The starting design is a nanobody that sits with CDR2 against the strands of its target, a putative DNA-binding pseudobarrel domain-containing protein from sunflower, while CDR1 and CDR3 meet the target's loops.

Target: MNLLRTQEPVVAPIDVVEEPAIDEQQDGRVYNFVRMASKDLRLPDNVSRIAKLDSDLKPMTVRLLHLTEQEEFTNRTRREKRGEGFRYALCKWSRFMKRARINEGDTVHFSFDETHQVLNVELVVPHKRSTD

Starting binder: QVQLVESGGGMVQPGGSLRLSCAASGFPFSLLPMSWVRRAPGKGPEWVSTIKLYYTTTSYADSVKGRFTISRDNAKNTLYLQMNSLKPEDTALYYCATGPLNLEGGGGHWGQGTQVTVSS

The two are predicted to dock like this:
């Protein structure tokens, strides 16, 4: 066995946590959710409630934070009957995916910013395409 | 012009630790989510971790949860990856990334990568 003396791992605590603590504001709440991309984007019930979606065709602003340009778009929402209540989805989501460079099967991380009433696309993790 | 320069890679034994850094310039660093992606020898790219824009929320691939910690310093435009309990399967070229992680379509940016090698 060769005596290896030169590769010491750096064992340091993360004592320089440079990400500042988020200033929690009641109006600044951010709600995260994840979806595997398909032709429809159904919004979680809690997001629909804090976005105040209470009728068909209400607008929702979507911001593409996963792209360097951080483009914004406004889409209508569609109300869908689900049991005794409703759920909400973005209209024309499949066309939107082309603009957002989201492929079917990708994992998409969203956040909803309650204060600014905007749905953010924060991360798109590409699906593995070399096999099916 | 987006520039991402990774550093802090090296050779370590299994169980060791490394801290990777990524110096960023040419874009509003504090306003974008940032990611680490790795490419093991003979393999395609694998997403490792992302630090999201709001409330310092973080996401990790299952293979690294509990061992890796992503962080950022907006004042220094620097992204970090603390890697603990390293395993041979963590051996890869590690890239810092912003924008879409699939480079086919443009708009995504990766650095040159920093090599991490975990072996006995």
């Amino acid at each position: 066995m060769n005596l290896l003396r030169t590769q010491e791992p750096v064992v340091a605590p993360i004592d320089v946590v440079e990400e500042p603590a988020i200033d929690e504001q009641q109006d600044g709440r951010v709600y995260n959710f994840v979806r595997m991309a398909s032709k429809d984007l159904r919004l979680p019930d809690n997001v629909s409630r804090i976005a105040k979606l209470d009728s068909d065709l209400k607008p929702m602003t979507v911001r593409l934070l996963h792209l360097t340009e951080q483009e914004e778009f406004t889409n209508r929402t569609r109300r869908e009957k689900r049991g005794e209540g409703f759920r909400y989805a973005l209209c024309k989501w499949s066309r939107f995916m082309k603009r957002a460079r989201i492929n079917e099967g990708d994992t998409v991380h969203f956040s909803f910013d309650e204060t600014h009433q905007v749905l953010n696309v924060e991360l798109v993790v590409p699906h593995k395409r070399s096999t099916d | 012009q987006v520039q991402l320069v990774e550093s802090g890679g090296g050779m370590v034994q299994p169980g060791g630790s490394l801290r990777l850094s990524c110096a960023a310039s040419g874009f509003p660093f504090s306003l974008l989510p940032m990611s680490w992606v790795r490419r093991a020898p003979g393999k395609g790219p694998e997403w490792v971790s992302t630090i999201k824009l709001y409330y310092t929320t973080t996401s990790y691939a299952d293979s690294v949860k509990g061992r890796f910690t992503i962080s950022r310093d907006n004042a220094k435009n620097t992204l970090y990856l603390q890697m603990n309990s390293l395993k041979p399967e963590d051996t890869a070229l590690y890239y810092c990334a912003t924008g879409p992680l699939n480079l086919e379509g443009g708009g995504g940016h990766w650095g040159q990568g920093t090599q991490v090698t975990v072996s006995s």

Every structure here is computed, and every change in binding is a model's judgment of the interface rather than a measurement. Numbering runs sequentially along each chain, without an antibody scheme. All mutations are in the binder, and each mutant faces the reference, the best design so far.

Binder L32 rests against target T68 and Q70, while T56 has no steady partner. Which is predicted to bind more tightly, L32->Q/T56->G or the starting reference?

Result: The mutant, which becomes the reference. The pose shifts and Q32 hydrogen-bonds to the backbone of target T68, while G56 remains unengaged. An amide may suit this loop, but either mutation could be responsible.

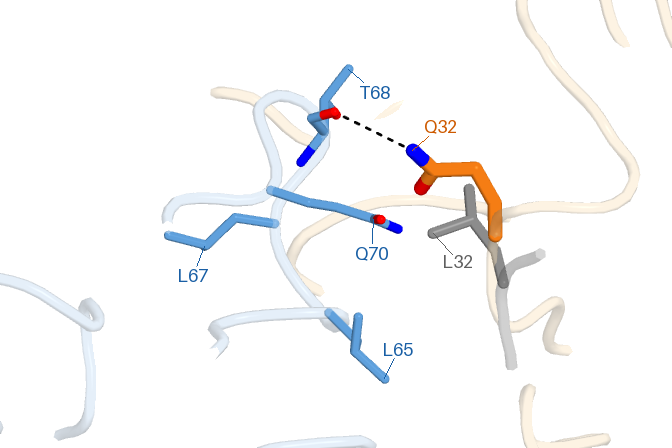
L32->Q near target T68 and Q70, with the old side chain gray, the new one orange and target residues blue. Each close-up shows one of several predicted models, with close polar atoms joined by dashes; a bond that most other predictions lack is treated as absent in the text.

Binder Y54 lies against target V30, L65 and N120. True or false: with Y54->K, predicted binding falls below the reference's?

Result: True, far below, and no reliable pose emerges. A charged lysine probably suits this partly hydrophobic patch poorly.

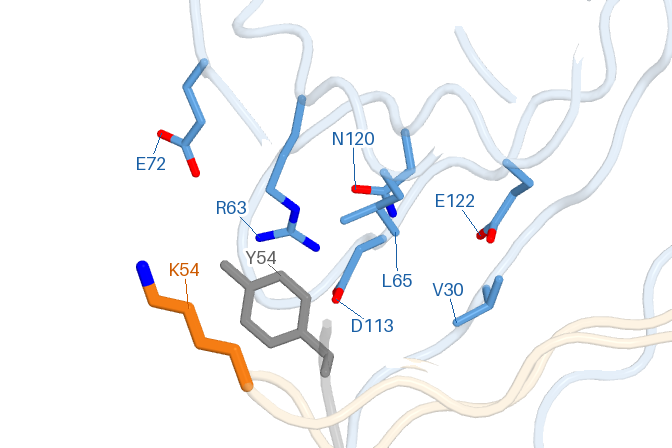
Y54->K beside target V30, R63, L65 and N120.

Binder Y55 touches target D23 and V30, and the G106 backbone hydrogen-bonds to target R101. Does Y55->R/G106->H bind more tightly than the reference in the model?

Result: No, it is predicted to bind less tightly. In a shifted pose, H106 keeps the backbone bond, while R55 meets target Q25 instead. Losing the ring against V30 may be the cost.

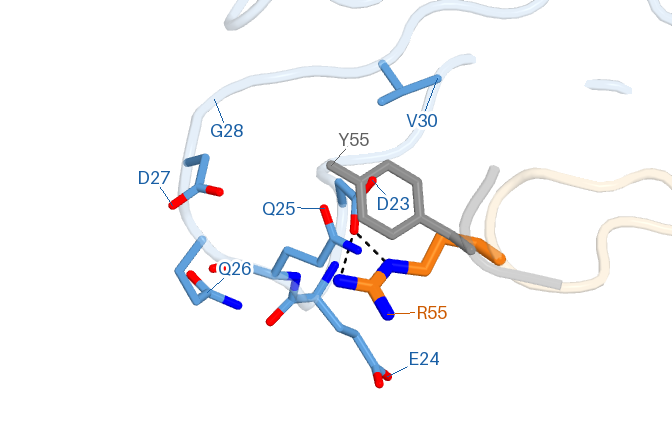
Y55->R near target D23, Q25 and V30.

Binder Y55 covers target V30 and L101 leans on target P126. G99 grazes the target's 66–68 loop, and N102 grazes target N103 and P126. Will Y55->W/G99->M/L101->V/N102->M engage the target more strongly?

Result: No, predicted engagement is much weaker. Without a dependable pose, the contacts cannot tell us which mutation is to blame.

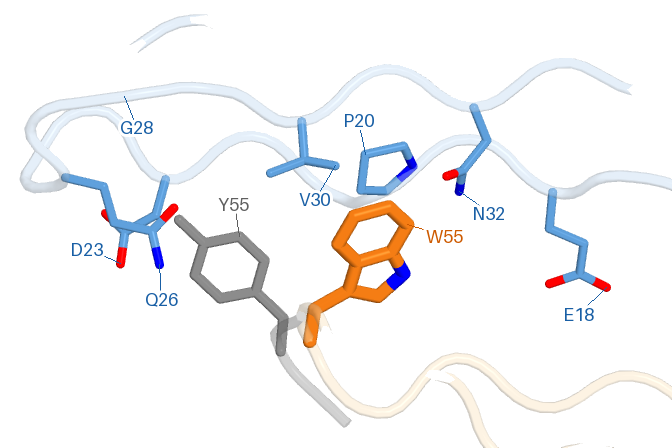
Y55->W near target D23, Q26 and V30.

In CDR3, binder P100 rests on target L67. Would P100->A likely compromise the binder's hold?

Result: Unlikely; the hold is predicted to tighten, and this mutant becomes the reference. The pose shifts, leaving A100 only brushing target H66, L67 and R101. Those contacts do not explain the gain; perhaps removing proline's rigid ring lets the loop settle better.

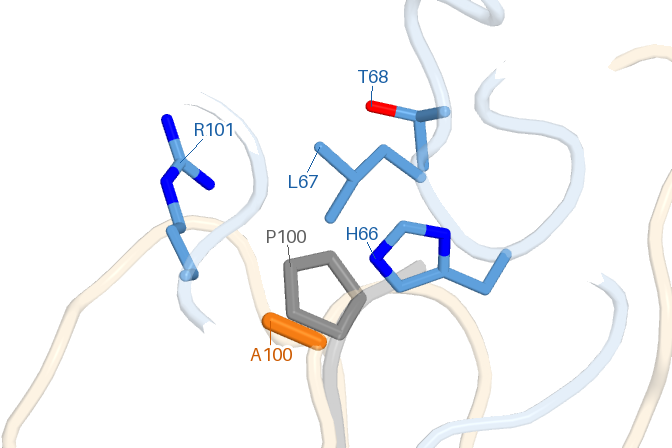
P100->A beside target H66, L67 and R101.

Binder Y55 now sits against target Q26 and V30. Which binds more tightly in the model, Y55->P or the reference?

Result: The reference is predicted to, by a wide margin, and the mutant cannot be placed reliably. Proline removes the aromatic surface and may also distort the CDR2 turn.

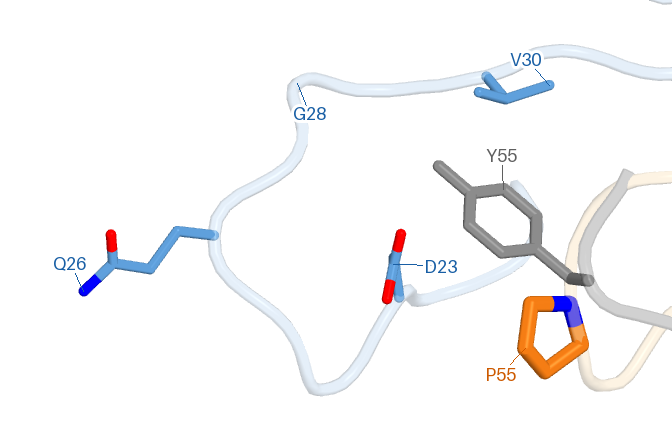
Y55->P near target Q26 and V30.

Binder L101 contacts target P126. True or false: with L101->I, the binder no longer matches the reference?

Result: True, predicted binding is far weaker. The pose shifts, and I101 touches target L123 as well as P126. Binder P33 gains contact with target E122, and G99 and A100 form backbone hydrogen bonds with target H66. However, binder Y54 leaves target L65, and G106 loses its bond to target R101. Isoleucine branches closer to the backbone, which may reseat the loop unfavorably despite the added contacts.

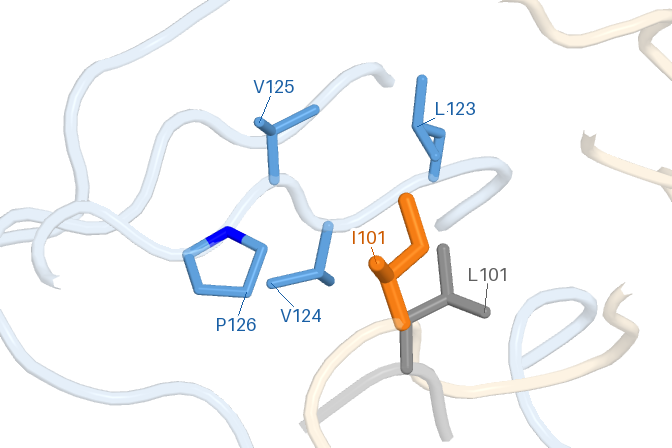
L101->I beside target L123 and P126.

Binder K52 hydrogen-bonds to target H109, L53 and Y54 cover target L65 and make backbone bonds to target E122, Y54 also bonds to target D113, and Y55 touches target V30. Does K52->L/L53->V/Y54->N/Y55->A bind more tightly than the reference?

Result: No, far less tightly in the prediction, with no trustworthy pose. Removing lysine's amine and shrinking its neighbors probably strips too much from CDR2.

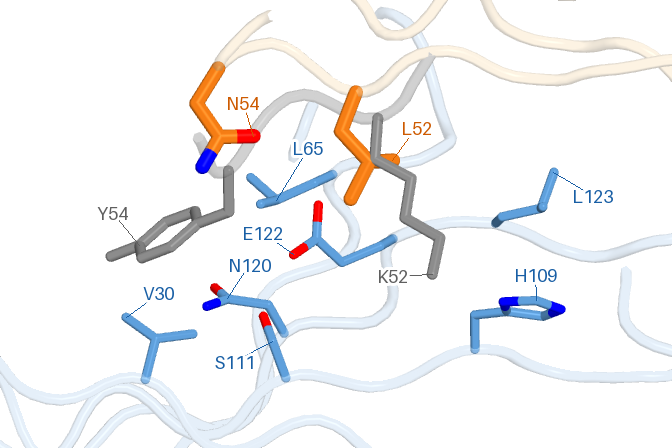
Y54->N and K52->L, placed on the reference pose, near target V30, L65, H109 and E122.

The binder's L31 backbone hydrogen-bonds to target Q70, and Q32 to the backbone of target T68. G99 and the binder's own H109 just brush that threonine. Will L31->S/Q32->Y/G99->N/H109->S engage the target more strongly?

Result: No, it is expected to engage far less strongly, and its placement is uncertain. Losing glutamine's bond or crowding position 99 could contribute.

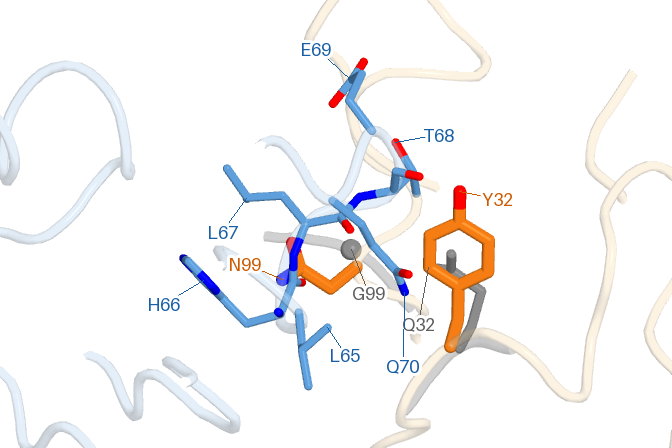
G99->N and Q32->Y, placed on the reference pose, near target H66, T68 and Q70.

Binder T50 rests on target L123, and Y54 on the target patch around V30 and L65. G99 skims target H66 and T68, and G107 skims target R101. Would T50->P/Y54->T/G99->E/G107->S likely compromise the hold?

Result: Yes, the predicted hold suffers badly, with no convincing pose. Proline may disrupt the strand entering CDR2, and threonine may cover the patch poorly, though neither is tested alone.

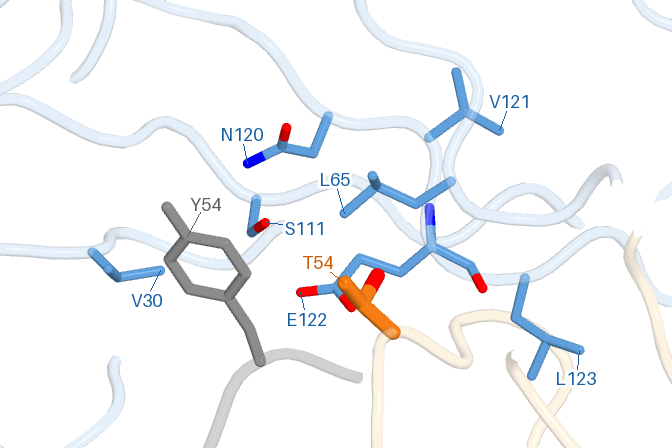
Y54->T, placed on the reference pose, near target V30, L65 and E122.

Binder Y54 and Y55 share target V30, with Y54 also hydrogen-bonded to target D113. T57 has no steady partner, and the G106 backbone bonds to target R101. Which binds more tightly in the model, Y54->I/Y55->F/T57->R/G106->E or the reference?

Result: The mutant is predicted to, and it becomes the reference. In a shifted pose, R57 forms salt bridges with target D27 and E122 and hydrogen-bonds to target N32. I54 retains target V30, L65 and E122, F55 retains V30, and E106 has no lasting contact. Pairing arginine with the acids while preserving hydrophobic cover is a plausible explanation, although the credit cannot be divided.

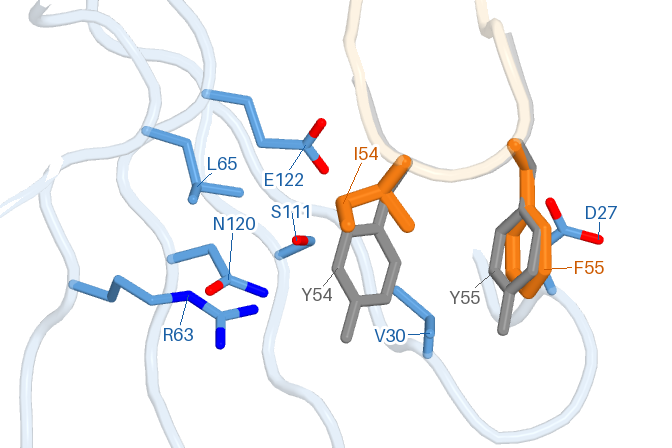
Y54->I and Y55->F near target V30, L65 and E122.

Binder F55 lies on target V30, while Q32, P33 and A100 lightly touch the target's 65–70 loop. True or false: Q32->Y/P33->I/F55->P/A100->P lowers predicted binding?

Result: True, the predicted drop is large, and no pose is dependable. Proline has already compared poorly at both 55 and 100, making those mutations reasonable suspects.

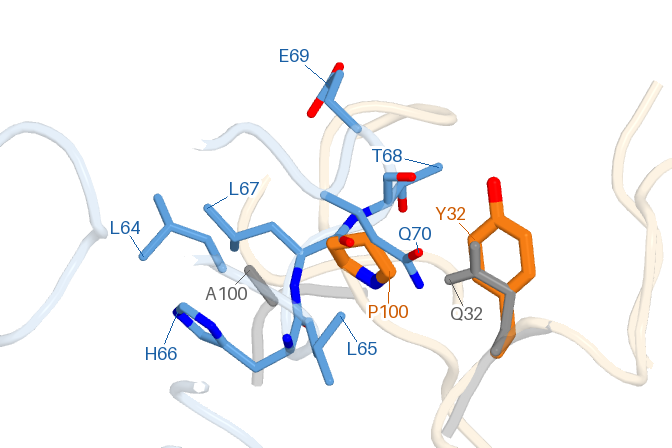
A100->P and Q32->Y, placed on the reference pose, near target H66, L67 and T68.

Binder K52 hydrogen-bonds to target H109 and lies along target E122 and L123; A100 grazes target H66, L67 and R101. Does K52->Q/A100->W bind more tightly than the reference?

Result: No, computed binding is much weaker, without a reliable pose. Glutamine may lack lysine's reach and charge, or tryptophan may crowd the target loop.

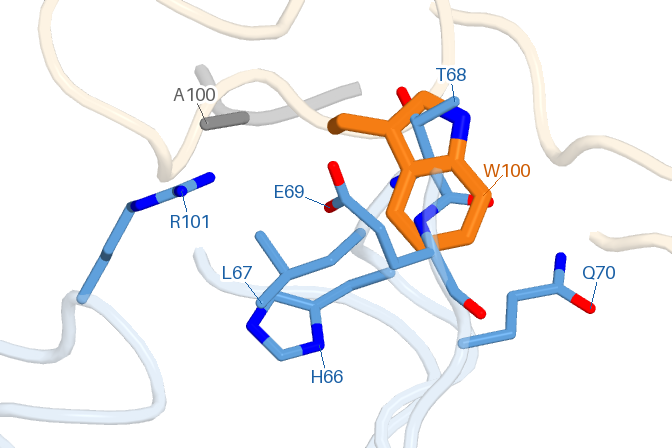
A100->W, placed on the reference pose, near target H66, L67 and R101.

Binder I54 covers target V30, L65 and E122, and L101 meets target P126. Will I54->V/L101->D engage the target more strongly?

Result: No, far less strongly in the model, which settles on no pose. Valine offers less hydrophobic surface and aspartate puts charge at a nonpolar contact, so both may hurt.

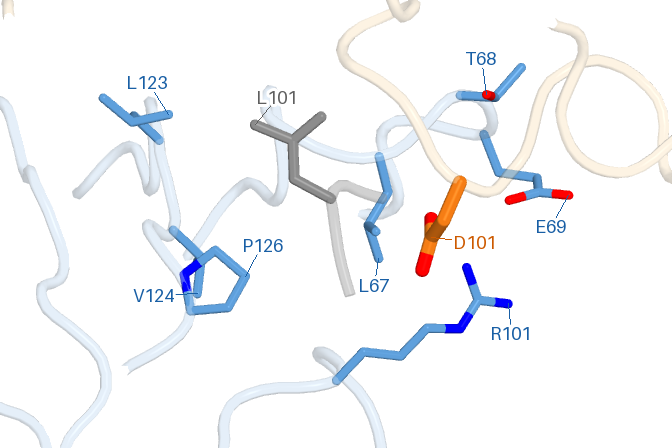
L101->D, placed on the reference pose, near target L123, V124 and P126.

Binder A100 only skims target H66, L67 and R101, and L103 makes no steady contact. Would A100->I/L103->A likely compromise the hold?

Result: Yes, the predicted hold weakens greatly and the pose is uncertain. Isoleucine may be too bulky here, or L103 may support CDR3's own shape.

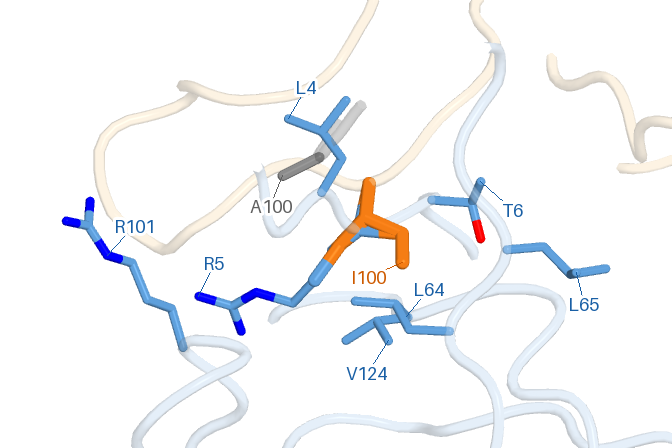
A100->I near target L64, L65, R101 and V124.

The best design overall carries L32->Q/Y54->I/Y55->F/T56->G/T57->R/P100->A/G106->E. It is predicted to bind far better than the start, with a confidently modelled interface.

Final binder: QVQLVESGGGMVQPGGSLRLSCAASGFPFSLQPMSWVRRAPGKGPEWVSTIKLIFGRTSYADSVKGRFTISRDNAKNTLYLQMNSLKPEDTALYYCATGALNLEGEGGHWGQGTQVTVSS

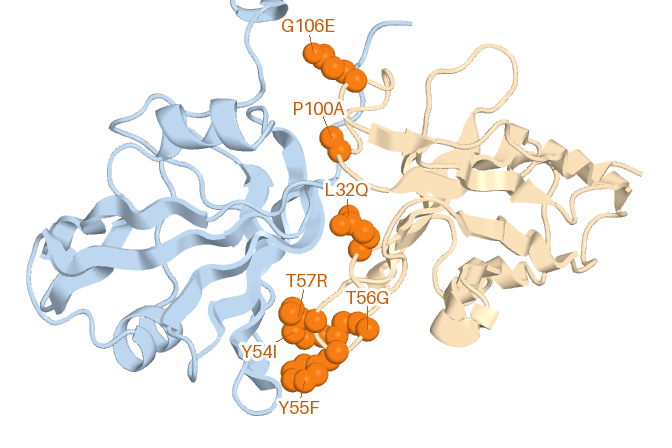
The final complex, with the target pale blue, the binder pale orange and side chains that differ from the start as orange spheres.

What does this target want from a binder? The predictions favor a CDR2 that combines hydrophobic cover with well-placed positive charge. Binder L53, I54 and F55 cover target V30 and L65, K52 reaches target H109, and R57 pairs with target D27 and E122. Around them, binder W47 and T50 rest on target L123, the L31 backbone bonds to target Q70, and E104 forms a salt bridge with target R129.

In CDR3, the predictions favor a small alanine at 100 and leucine at 101, against target P126. Single mutations argue against lysine at 54, proline at 55 or 100, and even isoleucine at 101. Less certainly, because the mutations come in groups, the predictions also advise against replacing K52 or adding bulk at 99 and 100.